Nanobody substitutions against a Roseovarius antitoxin protein

The target is the antitoxin Xre/MbcA/ParS-like toxin-binding domain-containing protein from Roseovarius.

Target sequence: MQNELEYVALIKLIEHTYHNDAEAISRFLERPHVLLNGRSPRDVMDSGSTGANEVRILLERANAGIAI

Starting nanobody, numbered sequentially along the chain: QVQLVESGGGLVQTGGSLRLSCAASGRTSSISNVGWFRQAPGKEREFVSSIRLSDGSTFYANSVKGRFTISRDNAKNTVYLQMNSLKAEDTAVYYCAAALVSGVSLELMEWIDYWGQGTQVTVSS

The predicted pose of the binder on its target:
């Protein structure tokens, strides 16, 4: 239940961040990120109980302007 | 859903100037950052400059600071790169790039959502 809520919330954040632009969302989800140790956001968010939170933190930090 | 079209490239002598334009169309209200990258033959694409559209903050690679200026015309959905004091090492294809995420650094290409087709800049002596 908690993991499902975090996953659904992440999907909503992704949609909001990218203005429901399906092409941009697809590129984000599939592109390996150095900040995720070379894994794609899709692989991370699907990889276990903390994966959605890792991707959520990435996007929240990016939206807030906190540089890596 | 966004298209970027560069223009203004060409042949110029060292010490000369060029102004590149990047015209955005489509869902342009979704764009948060616009920038320029360049790629010389046999080299990796590298960051040149960017502007954050929310506050107009500008960023430059060290190799172009003081010579290049990025600016925007919000009414025309166009971003410009003024390139002065051009050197042979500035020869490259220049690409416009856009990111939809508001706070990202465009130096990290993983954040870029849209690319233009590129425009050639050639600097000769």
């Amino acid at each position: 239940m908690q993991n499902e809520l975090e996953y659904v919330a992440l999907i909503k954040l992704i949609e909001h961040t990218y203005h429901n632009d399906a092409e941009a969302i697809s590129r984000f989800l599939e592109r390996p990120h150095v900040l995720l140790n070379g894994r794609s956001p899709r692989d991370v968010m699907d990889s276990g109980s903390t994966g959605a939170n890792e991707v959520r933190i990435l996007l929240e930090r990016a939206n807030a302007g906190i540089a890596i | 859903q966004v298209q970027l079209v560069e223009s203004g490239g060409g042949l110029v002598q060292t010490g000369g100037s060029l102004r590149l334009s990047c015209a955005a169309s489509g869902r342009t209200s979704s764009i948060s950052n616009v920038g320029w990258f360049r790629q010389a033959p046999g080299k990796e694409r590298e960051f040149v400059s960017s502007i954050r559209l929310s506050d107009g903050s500008t960023f430059y690679a060290n190799s172009v600071k003081g010579r290049f200026t990025i600016s925007r015309d919000n009414a025309k959905n166009t971003v410009y790169l003024q390139m002065n004091s051009l050197k042979a090492e500035d020869t490259a294809v220049y690409y416009c790039a856009a990111a939809l995420v508001s706070g990202v650094s465009l130096e990290l290409m993983e954040w870029i959502d849209y690319w233009g087709q590129g425009t050639q800049v050639t600097v000769s002596s």

All structures and outcomes here are computed, not measured, so real binding may differ.

Trial 1. Problem: The backbone of binder Ile112, in CDR3, hydrogen-bonds to target Arg31. What does Ile112 to Glu do? Solution: Predicted affinity decreases sharply, and the model cannot place the binder reliably. Glutamate has the same backbone, so its charged side chain may be unsettling the loop.

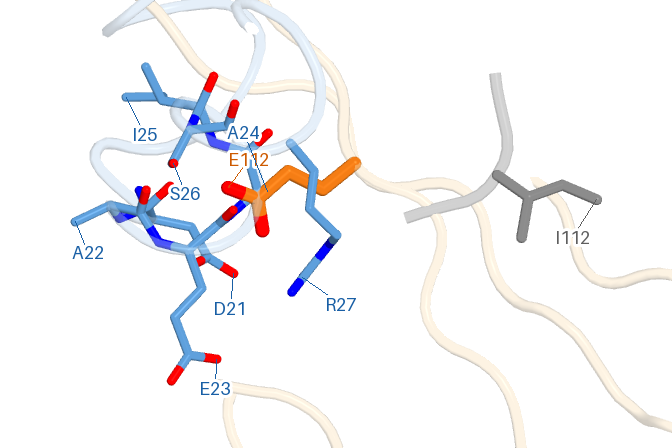
Ile112 to Glu, overlaid on the earlier pose near target Asp21, Glu23 and Arg27, with the old side chain gray, the new one orange and target residues blue. Each close-up shows one of several predicted models, with close polar atoms joined by dashes; the text counts only contacts that most of the models share.

Trial 2. Problem: In CDR3, Gly103 shares a backbone hydrogen bond with target Ala62, while Asp113 touches target Tyr18 and Ala24 and bonds through its backbone to target Arg27. What follows from Gly103 to Val with Asp113 to Tyr? Solution: Predicted affinity decreases greatly, leaving the pose uncertain. Added bulk at either site could be responsible.

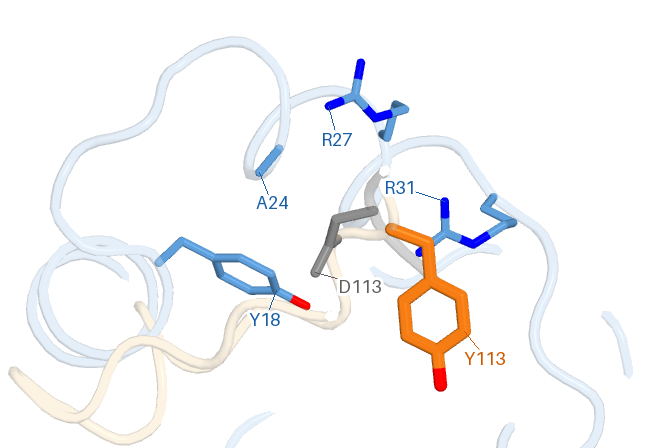
Asp113 to Tyr, overlaid on the earlier pose beside target Tyr18, Ala24, Arg27 and Arg31.

Trial 3. Problem: Binder Trp111, in CDR3, lies against target His33, Leu58, Leu59 and Ala62. How does Trp111 to Leu fare? Solution: There is a large decrease in predicted affinity, and no dependable pose. Leucine is probably too small to cover this mostly nonpolar patch.

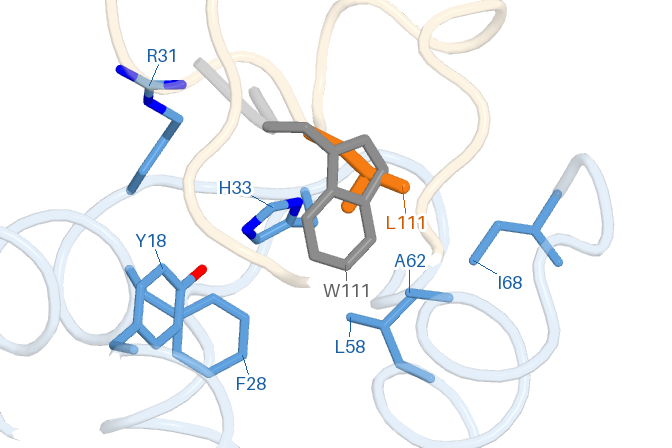
Trp111 to Leu among target Phe28, His33, Leu58 and Ala62.

Trial 4. Problem: Ser30, in CDR1, touches target His19, and Trp111 covers the patch around target Leu58. What about Ser30 to Leu with Trp111 to Phe? Solution: Predicted affinity decreases, and the binder's placement is doubtful. Phenylalanine may cover less than tryptophan, but Leu30 could share the blame.

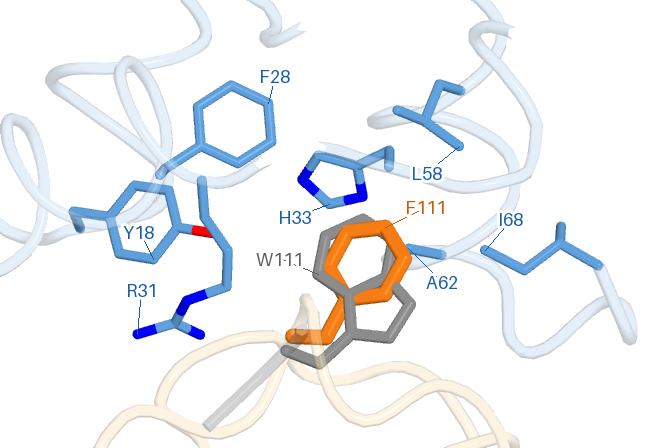
Trp111 to Phe among target Phe28, His33, Leu58 and Ala62.

Trial 5. Problem: With binder Ser30 resting against target His19, what does Ser30 to Gln do alone? Solution: Predicted affinity decreases. Gln30 still meets target His19, but binder Arg27 stops packing against it, suggesting that a larger side chain crowds its neighbour.

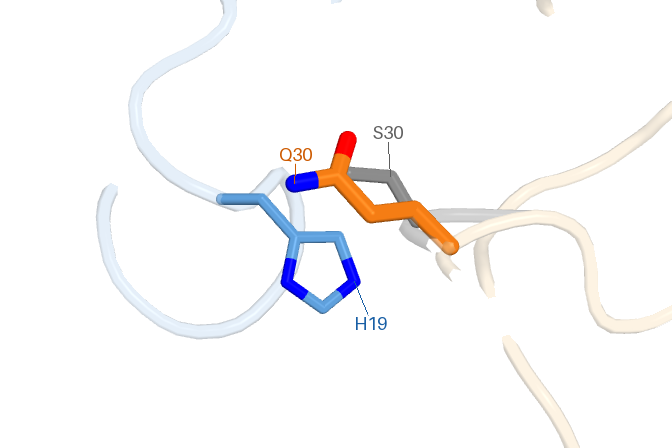
Ser30 to Gln beside target His19.

Trial 6. Problem: Ser30 touches target His19, while Tyr114, in CDR3, hydrogen-bonds to target Asp21 and leans on target Arg27. What comes of Ser30 to Asp with Tyr114 to Gly? Solution: The pair decreases predicted affinity and yields no trustworthy pose. Glycine lacks both tyrosine's ring and its hydroxyl, a plausible cost, though neither substitution is isolated.

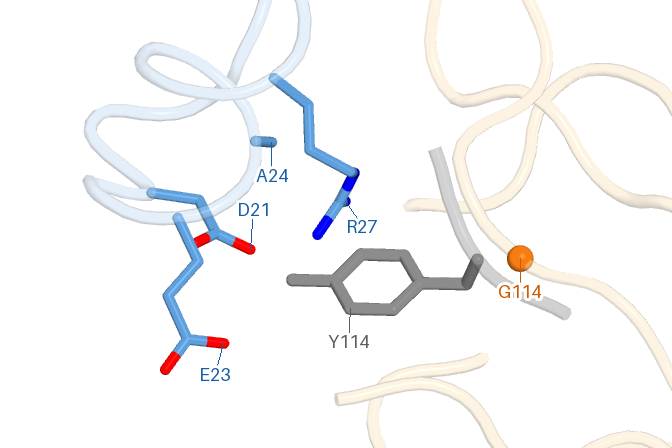
Tyr114 to Gly near target Asp21, Glu23, Ala24 and Arg27.

Trial 7. Problem: Leu100, in CDR3, contacts target Tyr18, and the Ile112 backbone bonds to target Arg31. How does Leu100 to Pro with Ile112 to Val fare? Solution: Predicted affinity decreases, with the pose unresolved. Proline may distort the loop, but this trial cannot separate the two effects.

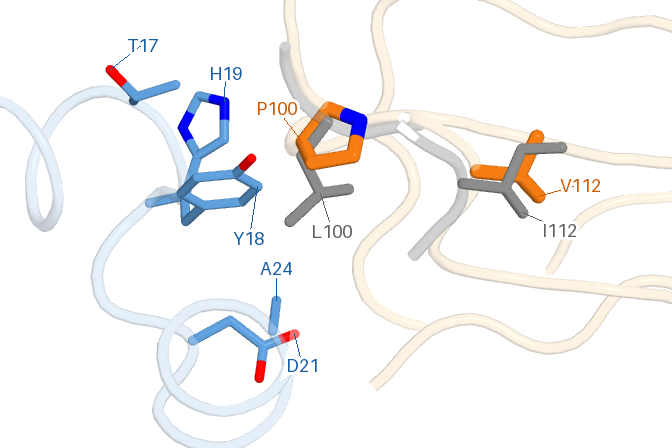
Leu100 to Pro and Ile112 to Val, with target Thr17, Tyr18, His19 and Asp21.

Trial 8. Problem: Glu110, in CDR3, touches target Arg31, His33 and Val34, bonding to Arg31 through its own backbone and to the backbone of Val34. What does Glu110 to Ser do? Solution: Predicted affinity increases greatly, and this design becomes the incumbent. Ser110 keeps both hydrogen bonds and the His33 contact. Binder Trp111 now reaches target Ile68 and Tyr114 reaches target Glu23, although binder Arg27 stops packing against target His19 and Ser102 loses its bond to target Asn63. A small side chain probably lets CDR3 settle more comfortably against this target loop.

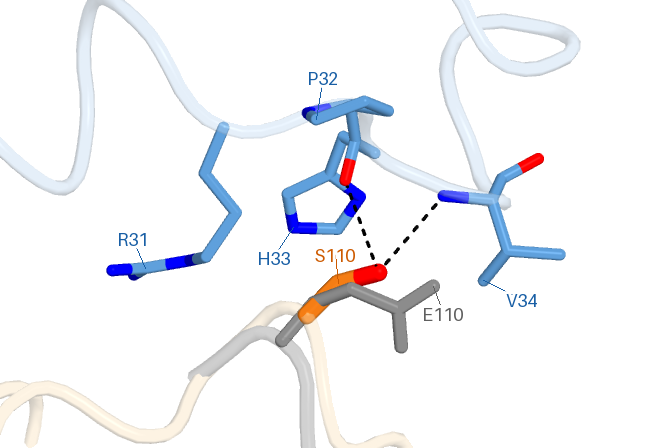
Glu110 to Ser beside target Arg31, Pro32, His33 and Val34.

Trial 9. Problem: In CDR3, Val104 touches target Ala62, and Met109 has no lasting contact. What follows from Val104 to Trp with Met109 to Asp? Solution: Predicted affinity decreases steeply, and the pose becomes unreliable. Tryptophan may not fit beside target Ala62, though the aspartate could also matter.

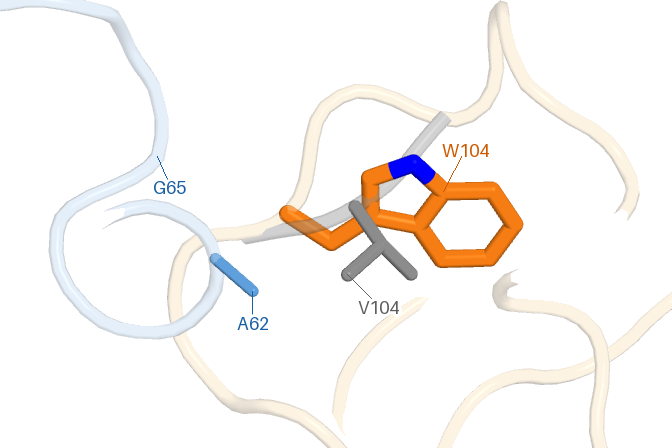
Val104 to Trp near target Ala62 and Gly65.

Trial 10. Problem: Binder Met109 does not consistently touch the target. What does Met109 to Glu do? Solution: Predicted affinity is essentially unchanged, so the incumbent stays. Glu109 only grazes target Arg31, suggesting that this side chain contributes little directly.

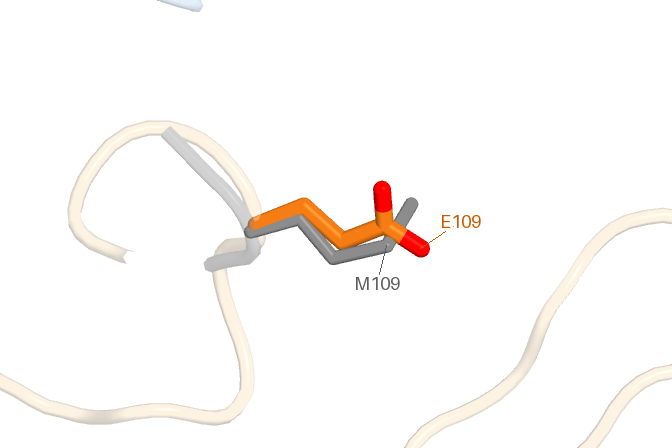
Met109 to Glu, with no target residue close enough to draw.

Trial 11. Problem: Val101, in CDR3, contacts target Thr17, Tyr18 and Ala62, while Ser110 holds the target loop from Arg31 to Val34. What about Val101 to Asn with Ser110 to Gln? Solution: The result is a large decrease in predicted affinity. Asn101 loses target Ala62, while Gln110 keeps the hydrogen bonds and adds packing. Binder Leu108 leaves target Val34 and Leu35, and Trp111 trades target Leu59 for Phe28. Either substitution may be shifting the nonpolar contacts.

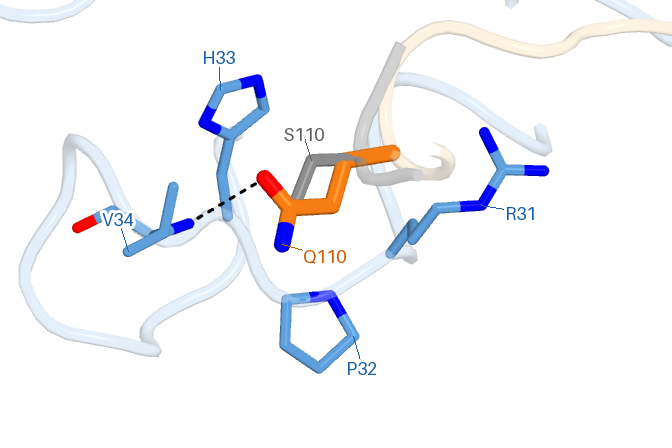
Ser110 to Gln beside target Arg31, His33 and Val34.

Trial 12. Problem: Met109 has no regular target partner, and the Ile112 backbone bonds to target Arg31. How does Met109 to Glu with Ile112 to Val fare? Solution: Predicted affinity increases, and both substitutions enter the incumbent. Glu109 stays clear of the target, Val112 keeps the bond, and binder Tyr114 gains target Ala24. Since Glu109 alone was neutral, the smaller valine may be easing the loop's fit, by itself or together with the glutamate.

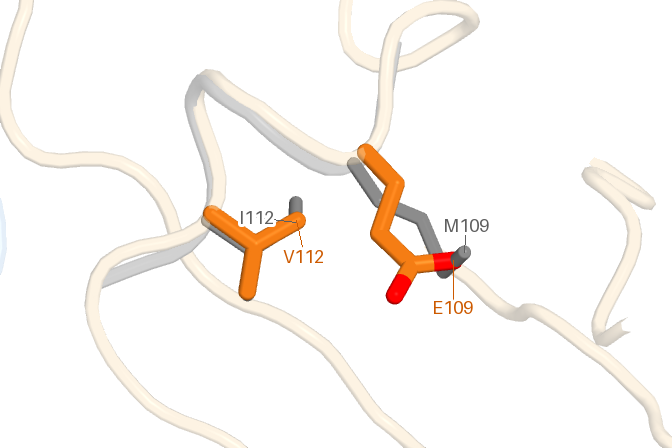
Ile112 to Val and Met109 to Glu, with no target residue close enough to draw.

Trial 13. Problem: Binder Ser110 touches target His33 and hydrogen-bonds with target Arg31 and Val34. What does Ser110 to Gln do alone? Solution: Predicted affinity decreases sharply. Gln110 keeps the Arg31 bond and lies against Val34, but no longer bonds to its backbone. Binder Val104 and Leu108 gain contacts, while Tyr114 loses target Glu23 and Ala24. The longer side chain seems to displace CDR3.

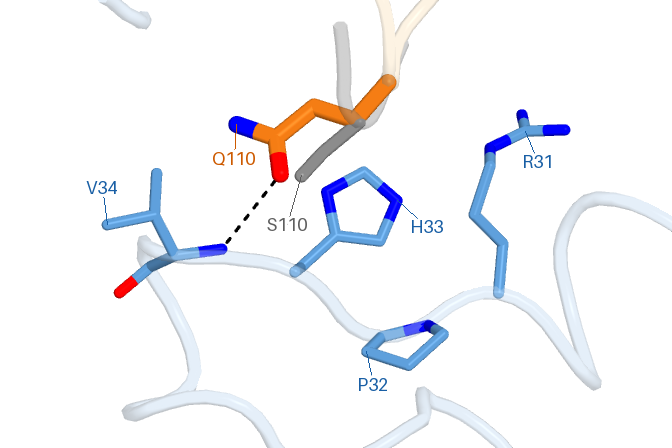
Ser110 to Gln near target Arg31, Pro32, His33 and Val34.

Trial 14. Problem: Gly103 shares a backbone bond with target Ala62, and Leu108, also in CDR3, contacts target Val34 and Leu35. What comes of Gly103 to Leu with Leu108 to Tyr? Solution: Together they decrease predicted affinity greatly. Leu103 touches Ala62 without the bond, and Tyr108 keeps only Val34. Binder Val104 gains target Gly65, but Val101 and Tyr114 lose contacts. Extra bulk at either position probably pushes the loop out of place.

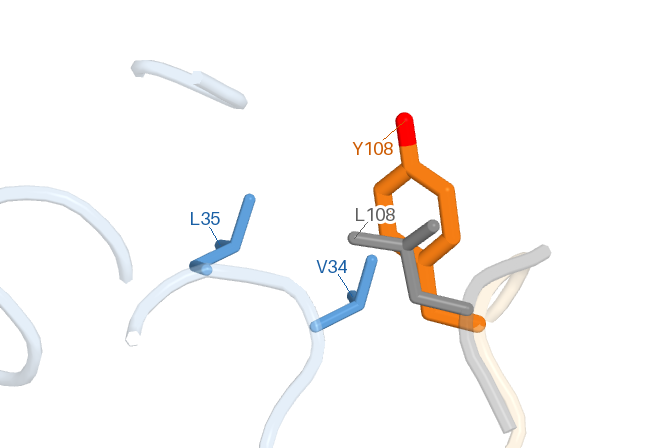
Leu108 to Tyr beside target Val34 and Leu35.

Trial 15. Problem: Binder Leu100 now sits against target Tyr18 and Asp21. What does Leu100 to Trp do? Solution: A large decrease in predicted affinity follows, with no credible pose. The space probably suits leucine's size and shape better than a broad, rigid ring.

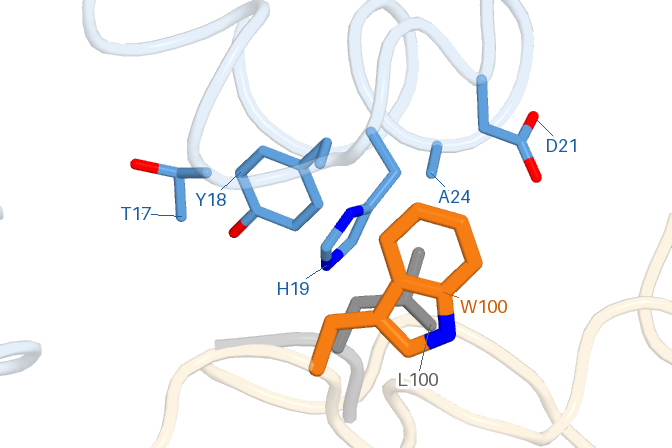
Leu100 to Trp near target Thr17, Tyr18, His19 and Asp21.

Trial 16. Problem: Neither Ser32 nor Asn33, in CDR1, keeps contact with the target. How does Ser32 to Ala with Asn33 to Ser fare? Solution: Predicted affinity increases, and both are carried into the incumbent. Neither new residue engages the target, yet CDR3 rearranges. Binder Ser102 bonds to target Asn63, Ser105 bonds to the backbone of target Ile68, and Val104 meets target Ala62. Meanwhile Val101 leaves target Tyr18 and Ala62, and Gly103 loses its bond. The effect is presumably indirect, and neither substitution can take the credit alone.

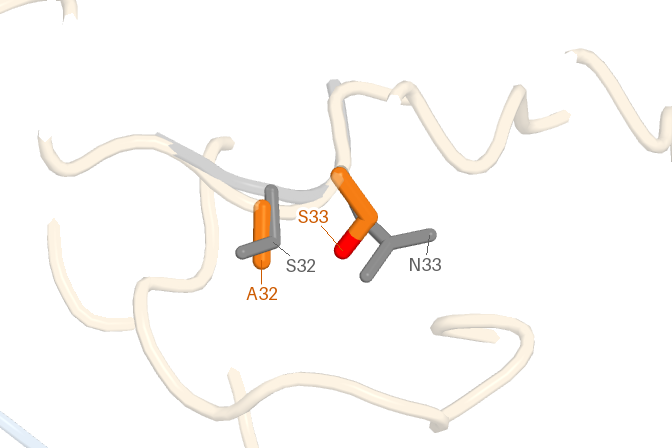
Ser32 to Ala and Asn33 to Ser, with no target residue close enough to draw.

Trial 17. Problem: Ser30 touches target His19, and the Val112 backbone bonds to target Arg31. What about Ser30 to Asn with Val112 to Phe? Solution: Predicted affinity decreases steeply. Both contacts survive and others appear, but binder Arg27 loses its bond to the target His19 backbone, Ser102 its bond to target Asn63, and Leu100 its contact with target Asp21. Either larger side chain could be straining the fit.

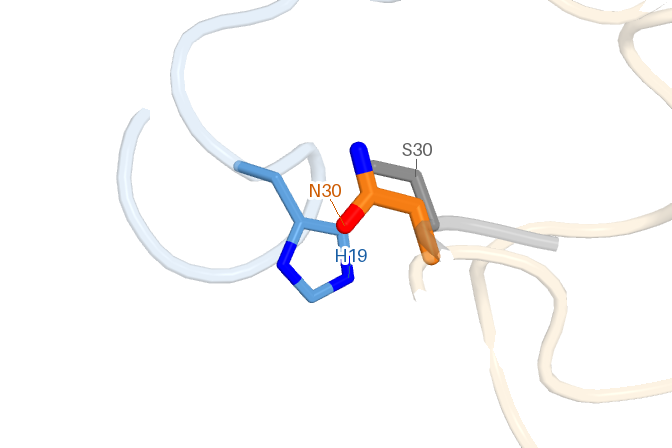
Ser30 to Asn beside target His19.

Trial 18. Problem: Ser30 meets target His19, while Ser110 engages target Arg31, His33 and Val34. What follows from Ser30 to His with Ser110 to Asp? Solution: Predicted affinity decreases. Both positions keep their contacts and binder Leu108 gains target Val34, but binder Arg27 loses its bond to target His19. Crowding by His30 is plausible, though Asp110 may contribute.

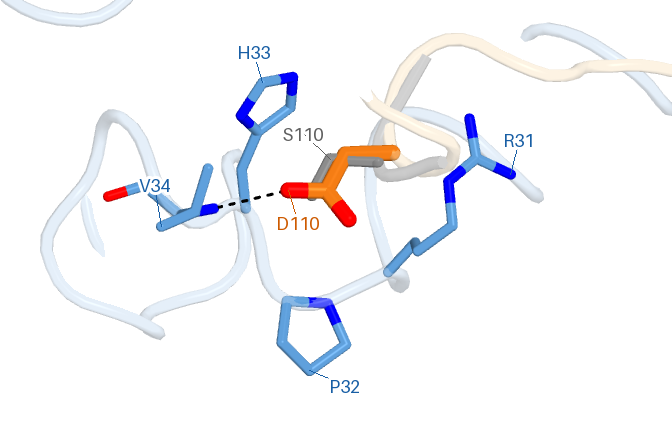
Ser110 to Asp beside target Arg31, His33 and Val34.

Trial 19. Problem: Ser30 lies against target His19, and Val112 bonds through its backbone to target Arg31. What does Ser30 to Thr with Val112 to Ile do? Solution: The pair decreases predicted affinity. Those contacts persist, and binder Val101 and Leu108 gain packing, but Ser102 loses its bond to target Asn63, and Ser105 and Leu106 lose theirs to the target Ile68 backbone. Even an added methyl group at one or both sites may shift CDR3.

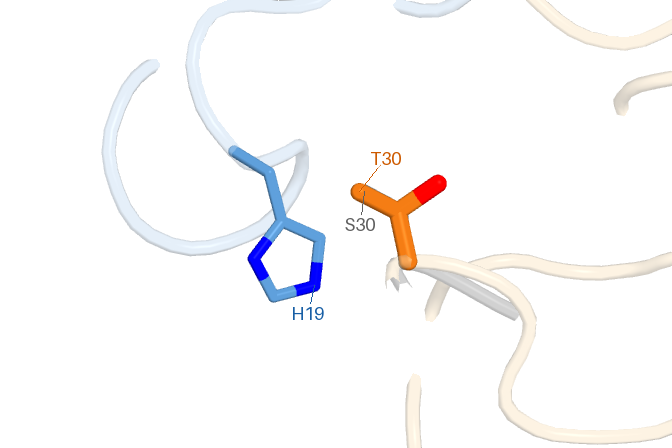
Ser30 to Thr beside target His19.

The best design is the incumbent from trial 16, carrying Ser32 to Ala, Asn33 to Ser, Met109 to Glu, Glu110 to Ser and Ile112 to Val. Its predicted affinity is far higher than the starting nanobody's, and its interface is modelled with confidence.

Final sequence: QVQLVESGGGLVQTGGSLRLSCAASGRTSSIASVGWFRQAPGKEREFVSSIRLSDGSTFYANSVKGRFTISRDNAKNTVYLQMNSLKAEDTAVYYCAAALVSGVSLELESWVDYWGQGTQVTVSS

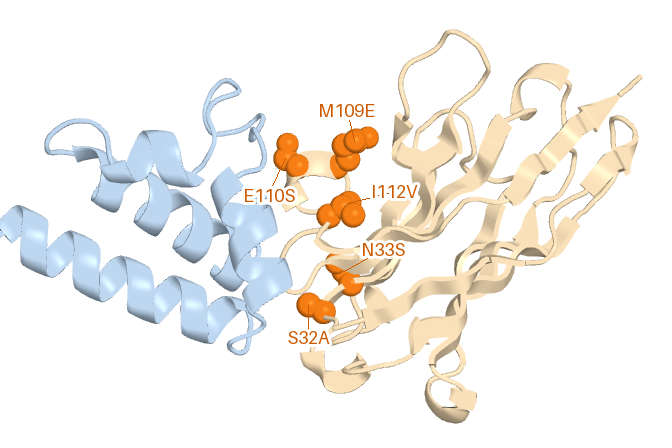
The final complex, with the target pale blue, the binder pale orange and side chains that differ from the start as orange spheres.

The predictions favor an interface carried mainly by the binder's CDR3. They favor a large aromatic, Trp111, against target His33, Leu58, Leu59 and Ala62, flanked by small residues: Ser110, bonding with target Arg31 and Val34, and nonpolar Val112, whose backbone also bonds to Arg31. The best model retains Asp113, salt-bridged to target Arg31, and Tyr114, which engages target Asp21 and Arg27. Aliphatic side chains supply further packing, with Leu100 on target Tyr18, Val101 on Thr17, Val104 on Ala62 and Ile68, and Leu108 on Leu35 and Ile68. Binder Ser102 bonds to target Asn63, and binder residues 105 to 107 bond to the target Ile68 backbone.

In CDR1, the predictions favor keeping Ser30 small beside target His19, whose backbone bonds to binder Arg27, and they favor Ala32 with Ser33. They disfavor shrinking binder Trp111, long side chains at 110, glutamate at 112 and tryptophan at 100. Bulk at binder positions 103, 104, 108, 112 and 113, and removal of the Tyr114 side chain, also look unfavorable, although that evidence comes only from paired substitutions.